The target is the guanylate kinase-like domain of Disks large homolog 1 from Caenorhabditis elegans.

Target sequence: VRPVIILGALKDRINDELVNRDPSKFSSCVPHTSRPPREGEVNGRDYYFVNKHNMEEDVKNNLFIEAGQFQNNLYGTSIQSVRDVANQGRHCILDVSGNAIRRLQSNANIQPISIFIKPSSAQQILELDSQLATNRQDDRAMSGEEAQAQYSRCHRIEQTFGDLFTQEISNVHSANDVLSKVYSIIS

Starting minibinder sequence: GSEVLRVDELRIGDVVVRAAVSREEIVVEIDGERFSITWSPTITSEATEEEAAIILRAHRELKDL

Backbone model:
Amino acid sequence: VRPVIILGALKDRINDELVNRDPSKFSSCVPHTSRPPREGEVNGRDYYFVNKHNMEEDVKNNLFIEAGQFQNNLYGTSIQSVRDVANQGRHCILDVSGNAIRRLQSNANIQPISIFIKPSSAQQILELDSQLATNRQDDRAMSGEEAQAQYSRCHRIEQTFGDLFTQEISNVHSANDVLSKVYSIIS
Amino acid sequence: GSEVLRVDELRIGDVVVRAAVSREEIVVEIDGERFSITWSPTITSEATEEEAAIILRAHRELKDL
């Protein structure tokens, strides 16, 4: 089952809607870390706990779509973790950059469903965010500055990754319209 | 240290991250707290693990744009 990558505006809200509405169909994947497990943590649930040197080698061998260091330990998302979700028959929801699409294609021969959401203005982003927040009973309002930043980022994403999108969603007027289009593309 | 080349703002889950991008590092602000991350990437400031996850995700987005 193909992983799903939402790009552009409102991706945080859309990812939340997919996972919360349909947890049998959508799931995140288990990350890796080189730190030892803490009390109560379960390997393969909270993290895949691995040796730091081995993880460094796996990152160099292109087995990770992302990795970083914190407090002398590595944290990352492996290609195998994405495959594990796909093998369960669920769409892995990846909150990643467009370069993750290139890595999945090149290093894993995985073709994600990549959906680029490009509202027509920062004001439309604000309106759509408000509607999506209401669906989740979330009081947190997007600022005008955040909306403008998302709008500007849509232009940079389009320029950098426009060749990778499965579908572009634009000319939308409501949150329900956006969600309907997203579900149609995935199905 | 370095001159700020770009500022940005992004949402990671329910968290708004404000960022100042420079040649040597990114400084991010989450709920009024500031954090530093290098281009390797390595988080060099004090943080919780939950904050570190957010910072690493923000860094990946900012690096690509």
């Amino acid at each position: 089952v193909r992983p799903v990558i939402i790009l552009g505006a409102l991706k945080d809200r859309i990812n939340d809607e997919l996972v919360n509405r349909d947890p049998s169909k959508f799931s995140s994947c288990v990350p890796h870390t080189s730190r030892p497990p803490r009390e109560g943590e379960v390997n393969g649930r909270d993290y895949y706990f691995v040796n730091k040197h081995n993880m460094e080698e796996d990152v160099k061998n292109n087995l990770f779509i992302e990795a970083g260091q914190f407090q002398n330990n590595l944290y990352g998302t492996s290609i195998q973790s994405v495959r594990d979700v796909a093998n369960q028959g669920r769409h892995c929801i990846l909150d990643v950059s467009g370069n993750a699409i290139r890595r999945l294609q090149s290093n894993a021969n995985i073709q994600p469903i990549s959906i680029f959401i490009k509202p027509s203005s920062a004001q439309q982003i604000l309106e759509l965010d408000s509607q999506l927040a209401t669906n989740r009973q979330d009081d947190r309002a997007m600022s005008g500055e955040e909306a403008q930043a998302q709008y500007s980022r849509c232009h940079r994403i389009e320029q950098t990754f426009g060749d990778l999108f499965t579908q572009e969603i634009s000319n939308v007027h409501s949150a329900n319209d956006v969600l309907s289009k997203v579900y149609s593309i995935i199905s | 240290g370095s001159e700020v080349l770009r500022v940005d703002e992004l949402r990671i889950g329910d968290v708004v991250v404000r960022a100042a991008v420079s040649r040597e590092e990114i400084v991010v602000e989450i709920d009024g707290e500031r954090f530093s991350i290098t281009w390797s990437p390595t988080i060099t400031s004090e943080a919780t693990e939950e904050e570190a996850a957010i910072i690493l995700r923000a860094h990946r987005e900012l690096k690509d744009l």

All structures and binding outcomes described here are predicted by computation, and none has been measured in a laboratory.

The binder's loop residue T42 rests against target Q69. What does T42R do to the starting design?

It is predicted to destabilize the complex severely, and no reliable binding mode emerges. A long, charged arginine may fit poorly where the compact threonine sits. The starting design remains the current lead.

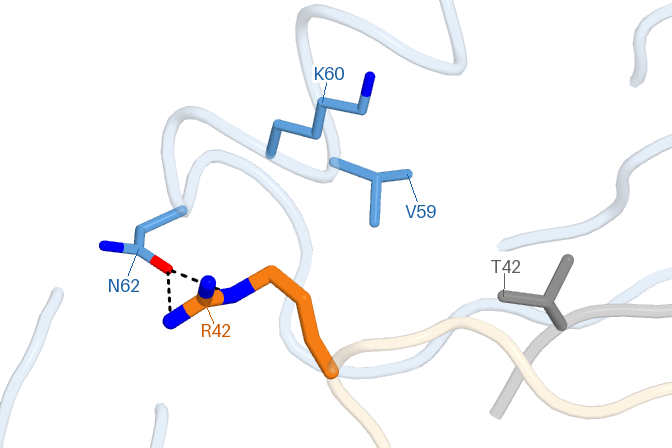
T42R near target V59, K60 and N62, with the old side chain gray, the new one orange and target residues blue. Only one of the repeated predictions is pictured each time, with dashes for its possible hydrogen bonds; a bond that most other predictions lack is treated as absent in the text.

In the binder's first strand, E9 hydrogen bonds to target S143 and lies beside target E145 and E146. How does E9L fare?

This variant is a better predicted binder and becomes the current lead. L9 lies against target E145 and E146 and keeps a backbone hydrogen bond to target R153, while binder R18 gains a salt bridge to E145. Leucine probably relieves charge repulsion while covering the nonpolar stems of the glutamates.

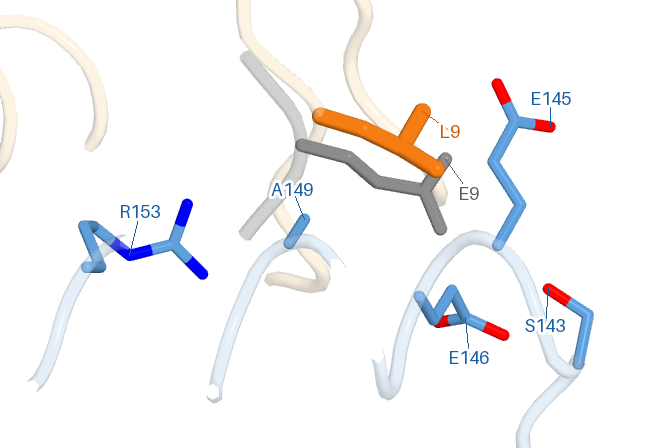
E9L with target S143, E145, E146, A149 and R153.

What if L9N puts a small, neutral amide against those same target glutamates?

The result is a large predicted loss, with no dependable placement of the binder. Removing the negative charge is apparently not enough: leucine's nonpolar surface, or its greater tendency to form a strand, may matter too.

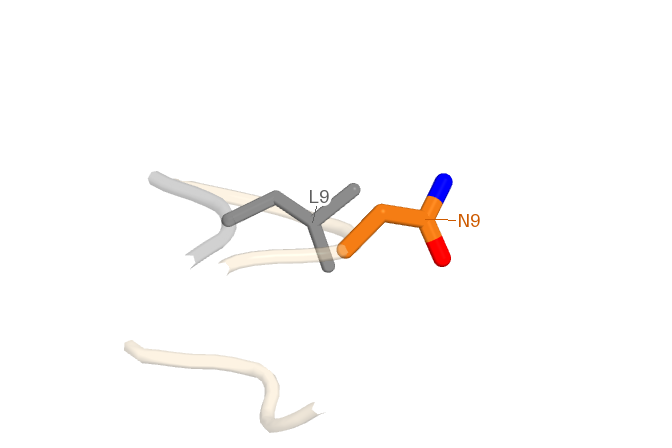
Close-up of the binder mutation L9N.

The binder's helix residue L56 touches target G68, and its terminal L65 nestles against target R153, R156 and I157. What follows from L56I with L65D?

The pair is expected to reduce affinity sharply. I56 makes no lasting contact, and D65 forms a salt bridge to target R156 but leaves R153 and I157. Lost packing may outweigh the new charge pair, though either mutation could be responsible.

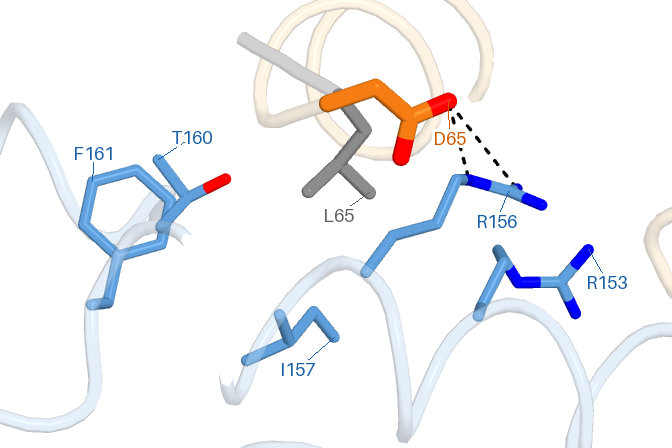
L65D with target R153, R156, I157, T160 and F161.

Binder G13, in the first strand, makes a backbone hydrogen bond to target R140. Binder E49, in the helix, forms salt bridges with target R35 and R38 and a hydrogen bond with Y75. How do G13Y and E49L affect the complex?

They are predicted to destabilize it greatly, leaving the binding mode uncertain. Leucine cannot replace the glutamate's polar bonds, and tyrosine may crowd the glycine site, but the effects cannot be separated.

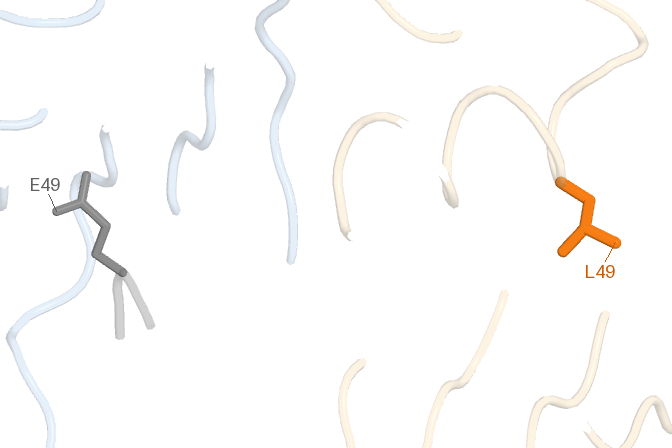
Close-up of the binder mutation E49L.

The binder's loop residue D14 pairs with target R140, while A19 in its second strand has no regular partner on the target. What comes of D14R with A19V?

They give a predicted gain, so both mutations enter the current lead. R14 forms salt bridges with target D16, D138 and D139, despite the nearby target R13 and R136, and binder D31 now pairs with target R140. V19 stays off the interface. Reaching the acidic residues may help, but so may valine's preference for strands.

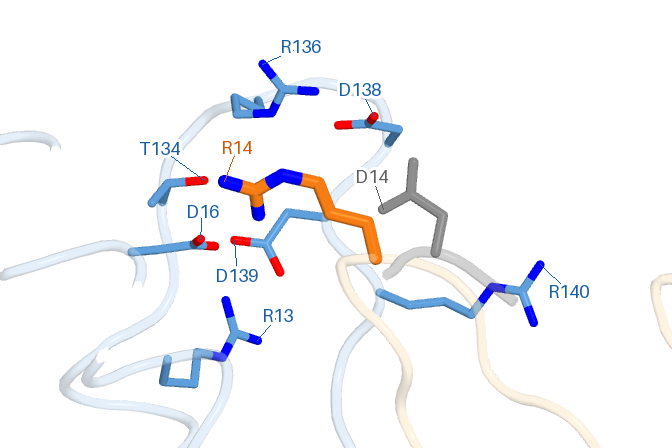
D14R among target R13, D16, R136, D138, D139 and R140.

Binder L9 still lies against target E145 and E146. What happens when L9Y enlarges it?

The variant is a much poorer predicted binder. Y9 keeps those contacts and adds target A149, but binder R14 loses its salt bridges to target D16 and D138. The ring may shift the binder, although the local contacts do not explain so large a loss.

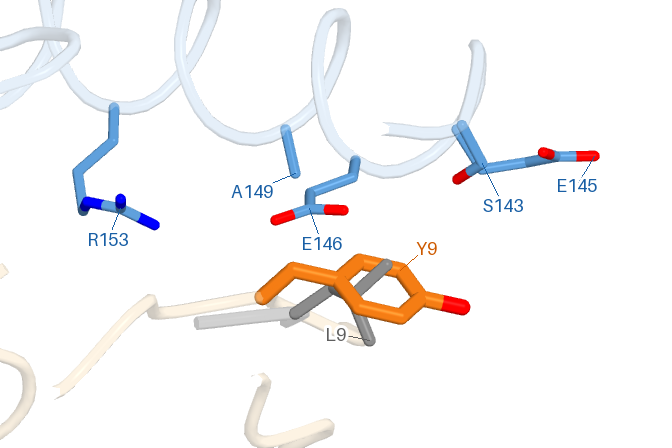
L9Y with target S143, E145, E146, A149 and R153.

Binder R14 pairs with target D16, D138 and D139. In another binder loop, P41 touches target A67 and G68 and shares a backbone hydrogen bond with Q69. What is the effect of R14P with P41G?

Predicted affinity is about the same, and the current lead stays. P14 only grazes target D138 and R140, while G41 keeps the backbone bond. This suggests that the arginine's salt bridges are dispensable here.

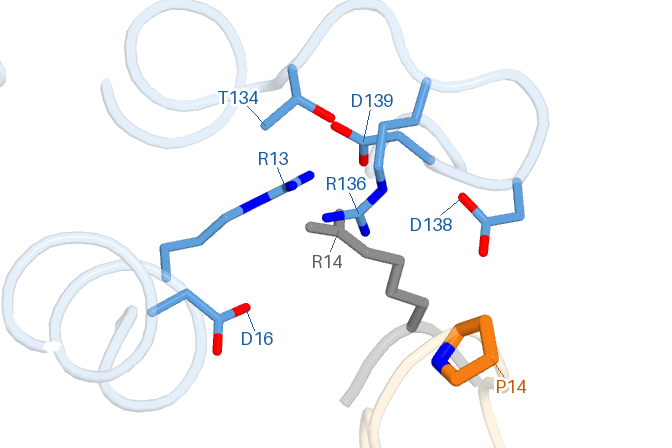
R14P with target R13, D16, R136, D138 and D139.

The binder's loop residue I43 bonds backbone to backbone with target Q69 and leans on F70. Near the binder's end, D64 hydrogen bonds to target S97 and N99. How does a variant with I43Y and D64N perform?

It is expected to reduce affinity greatly, and its contacts cannot be assigned reliably. Tyrosine may be too bulky beside target F70, or the hydrogen bonds may favor a charged acceptor; neither cause is isolated.

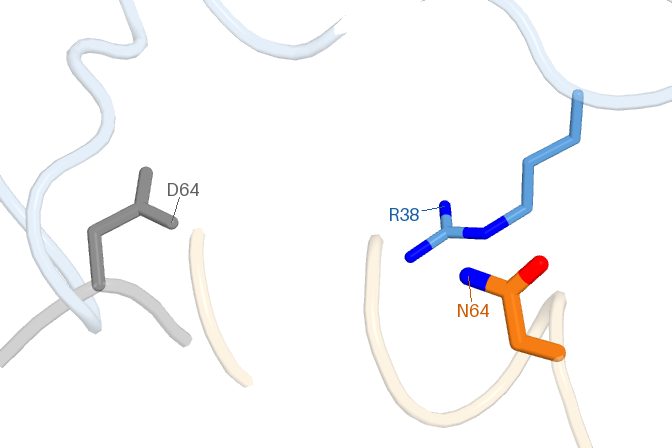
D64N shown with target R38.

Binder L10, in the first strand, contacts target R153, and binder A47, in a loop, sits against target F70. What do L10D and A47W do together?

They bring a large predicted loss, with no well-defined complex. Aspartate might attract the arginine, but it is a poor strand former, and tryptophan may overfill the alanine's space.

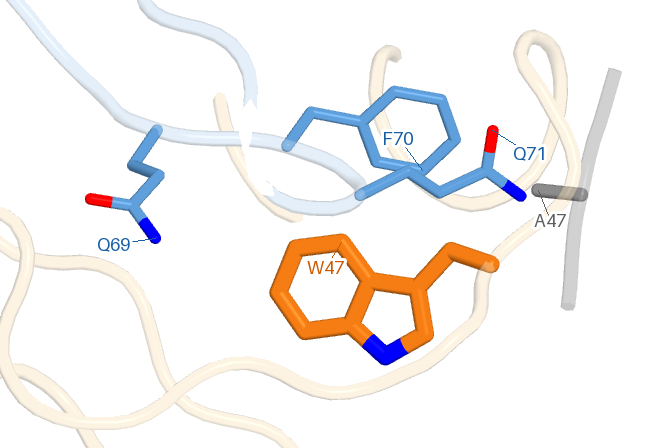
A47W with target Q69, F70 and Q71.

D8, in the binder's first strand, forms salt bridges with target R153 and R156. E61, in its helix, pairs with target K11 near D95. How does D8Y with E61R turn out?

This combination is predicted to destabilize the complex severely, and the binder finds no convincing position. Giving up salt bridges at both sites is a plausible cause, though each mutation's share is unknown.

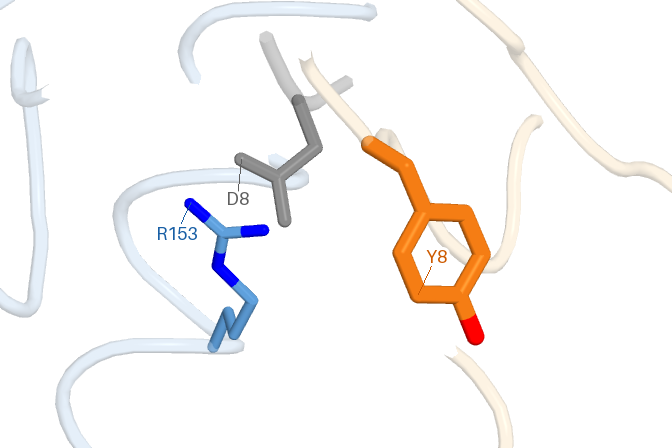
D8Y shown with target R153.

Suppose A47W, at the site facing target F70, comes with V16D, whose valine in the binder's second strand touches target E146. What then?

The variant is a far poorer predicted binder, without a trustworthy placement. Tryptophan is a suspect in both variants that carry it, but the new aspartate could also be repelled by target E146.

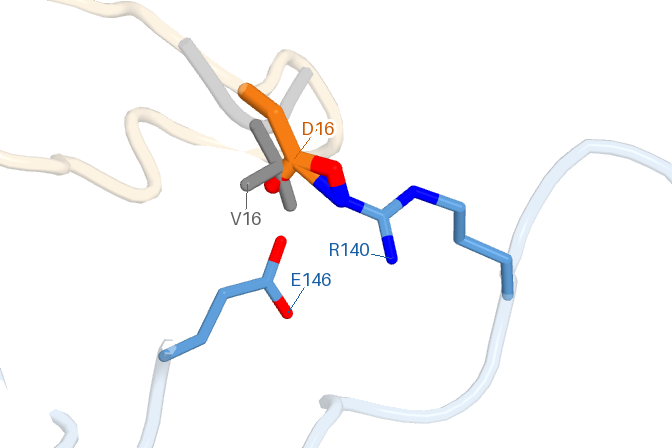
V16D with target R140 and E146.

R18, in the binder's second strand, pairs with target E145, as binder E61 does with target K11. What do R18T and E61R produce?

The predicted loss is large, and the binding mode is unresolved. Threonine cannot keep the salt bridge, and R61 would bring a positive charge toward target K11; either or both may be costly.

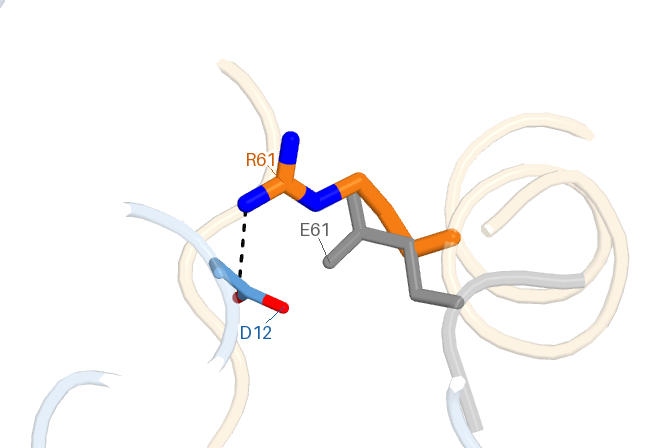
E61R shown with target D12.

The binder's loop residue E46 only brushes target Q71, and its helix residue L56 touches target G68. How does the complex respond to E46P with L56F?

The pair is predicted to stabilize it slightly, and both mutations join the current lead. F56 spreads across target G68, Q69, F70 and Y75, while P46 has no lasting target partner. Broader aromatic packing is a likely reason, although proline could also help by stiffening the loop.

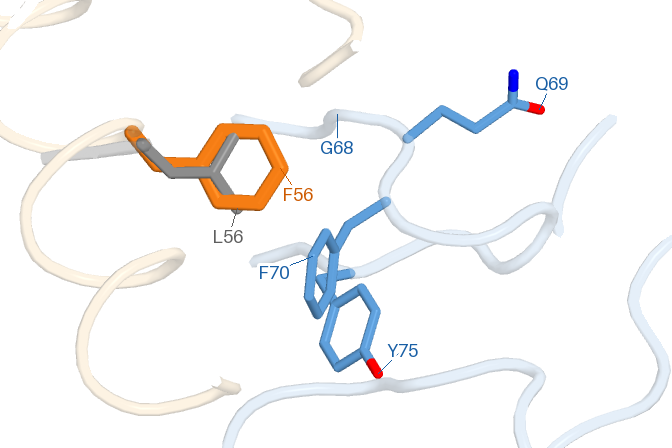
L56F with target G68, Q69, F70 and Y75.

Neither W39 nor S40, both in a binder loop, touches the target consistently. What difference do W39R and S40E make?

Predicted binding hardly changes, so the current lead is kept. Neither new side chain engages the target, which probably explains why such different chemistry is tolerated.

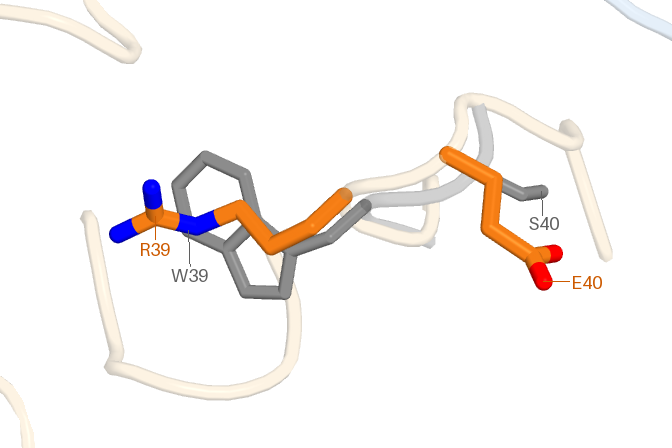
Close-up of the binder mutations W39R and S40E.

Binder P41 rests on target A67 and G68, and binder E61 pairs with target K11. What happens with P41G and E61R together?

They are expected to reduce affinity. G41 loses the packing but keeps its backbone bond to target Q69. R61 finds salt bridges with target D12 and D95, yet presses against the positive K11, and that repulsion may outweigh the new pairs.

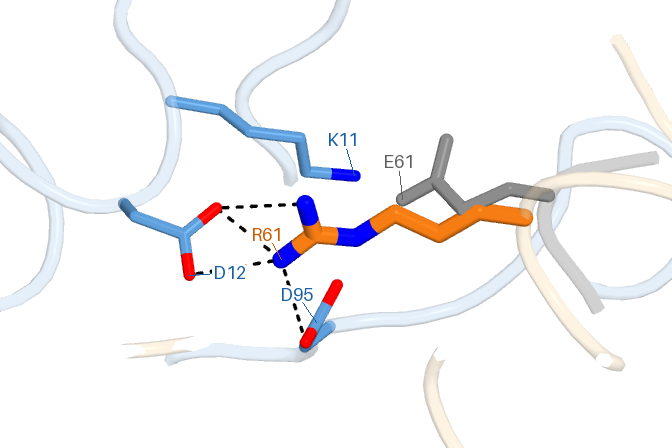
E61R with target K11, D12 and D95.

What does P41G do alone, at that same site beside target A67 and G68?

It leaves predicted affinity essentially unchanged and is not carried forward. The backbone bond to target Q69 survives, and the proline ring seems dispensable. This points to E61R as the source of the preceding loss.

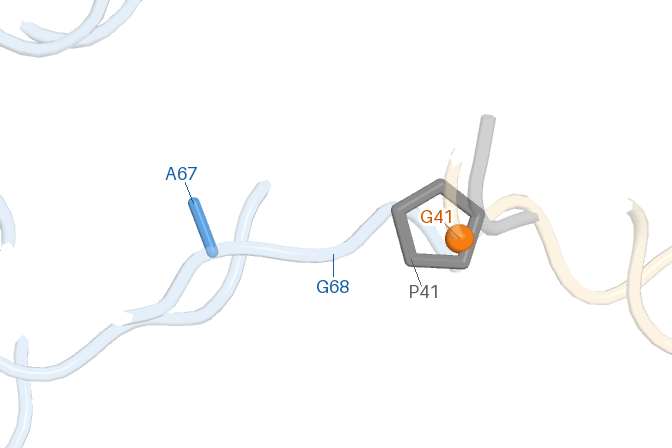
P41G with target A67 and G68.

Binder R14 now lies along target R136, D138 and D139, and binder L65 against target R153, R156 and I157. How does R14P with L65Q compare?

It is a poorer predicted binder. P14 still touches target D138, while Q65 trades leucine's packing for a hydrogen bond to target R156. Since R14P was tolerated earlier, albeit in another background, L65Q is the likelier cause.

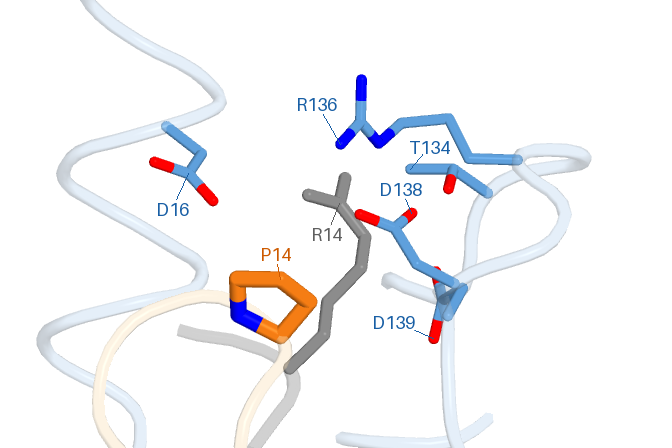
R14P with target D16, T134, R136, D138 and D139.

R11, in the binder's first strand, pairs with target E146 and hydrogen bonds to the backbone of R140. Binder F56 covers target G68, Q69, F70 and Y75. What results from R11A with F56Y?

A large predicted loss follows, with no clear binding arrangement. Alanine cannot make the arginine's bonds, and tyrosine's hydroxyl may be hard to bury, but neither mutation is tested alone.

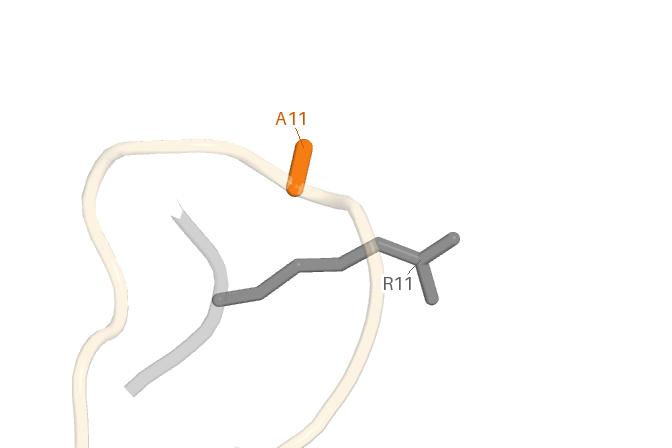
Close-up of the binder mutation R11A.

The best design overall carries E9L, D14R, A19V, E46P and L56F. It is a far better predicted binder than the starting design, and its interface is modelled with confidence.

Final minibinder sequence: GSEVLRVDLLRIGRVVVRVAVSREEIVVEIDGERFSITWSPTITSPATEEEAAIIFRAHRELKDL

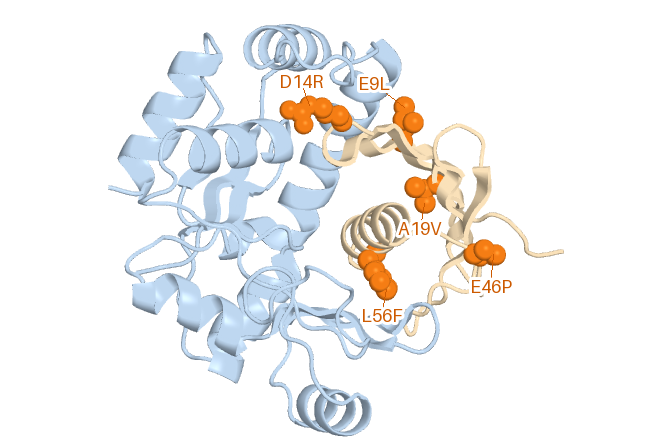
The whole final complex, with the target pale blue, the binder pale orange and the mutated side chains as orange spheres.

Against this target, the predictions favor well-sized nonpolar side chains set among matched charges. On the binder, that means leucine at position 9 against target E145 and E146, probably phenylalanine at 56 beside target F70 and Y75, and probably leucine at 65 against target R153, R156 and I157. They also favor keeping the binder loop that bonds to the backbone of target Q69, with a compact T42, and the modest nonpolar side chains of binder I43 and A47 against target F70.

The best predicted interface places binder acids D8, E49 and E61 opposite the target's arginines and lysine, binder D64 by target S97 and N99, and binder R11 and R18 opposite target E146 and E145. Support for these comes from paired mutations and is clearest for E61. Binder positions 14, 39, 40 and 41 appear more forgiving. The predictions disfavor glutamate, asparagine or tyrosine at binder position 9, arginine at 42 or 61 and, less certainly, tryptophan at 47 or a polar residue at 65.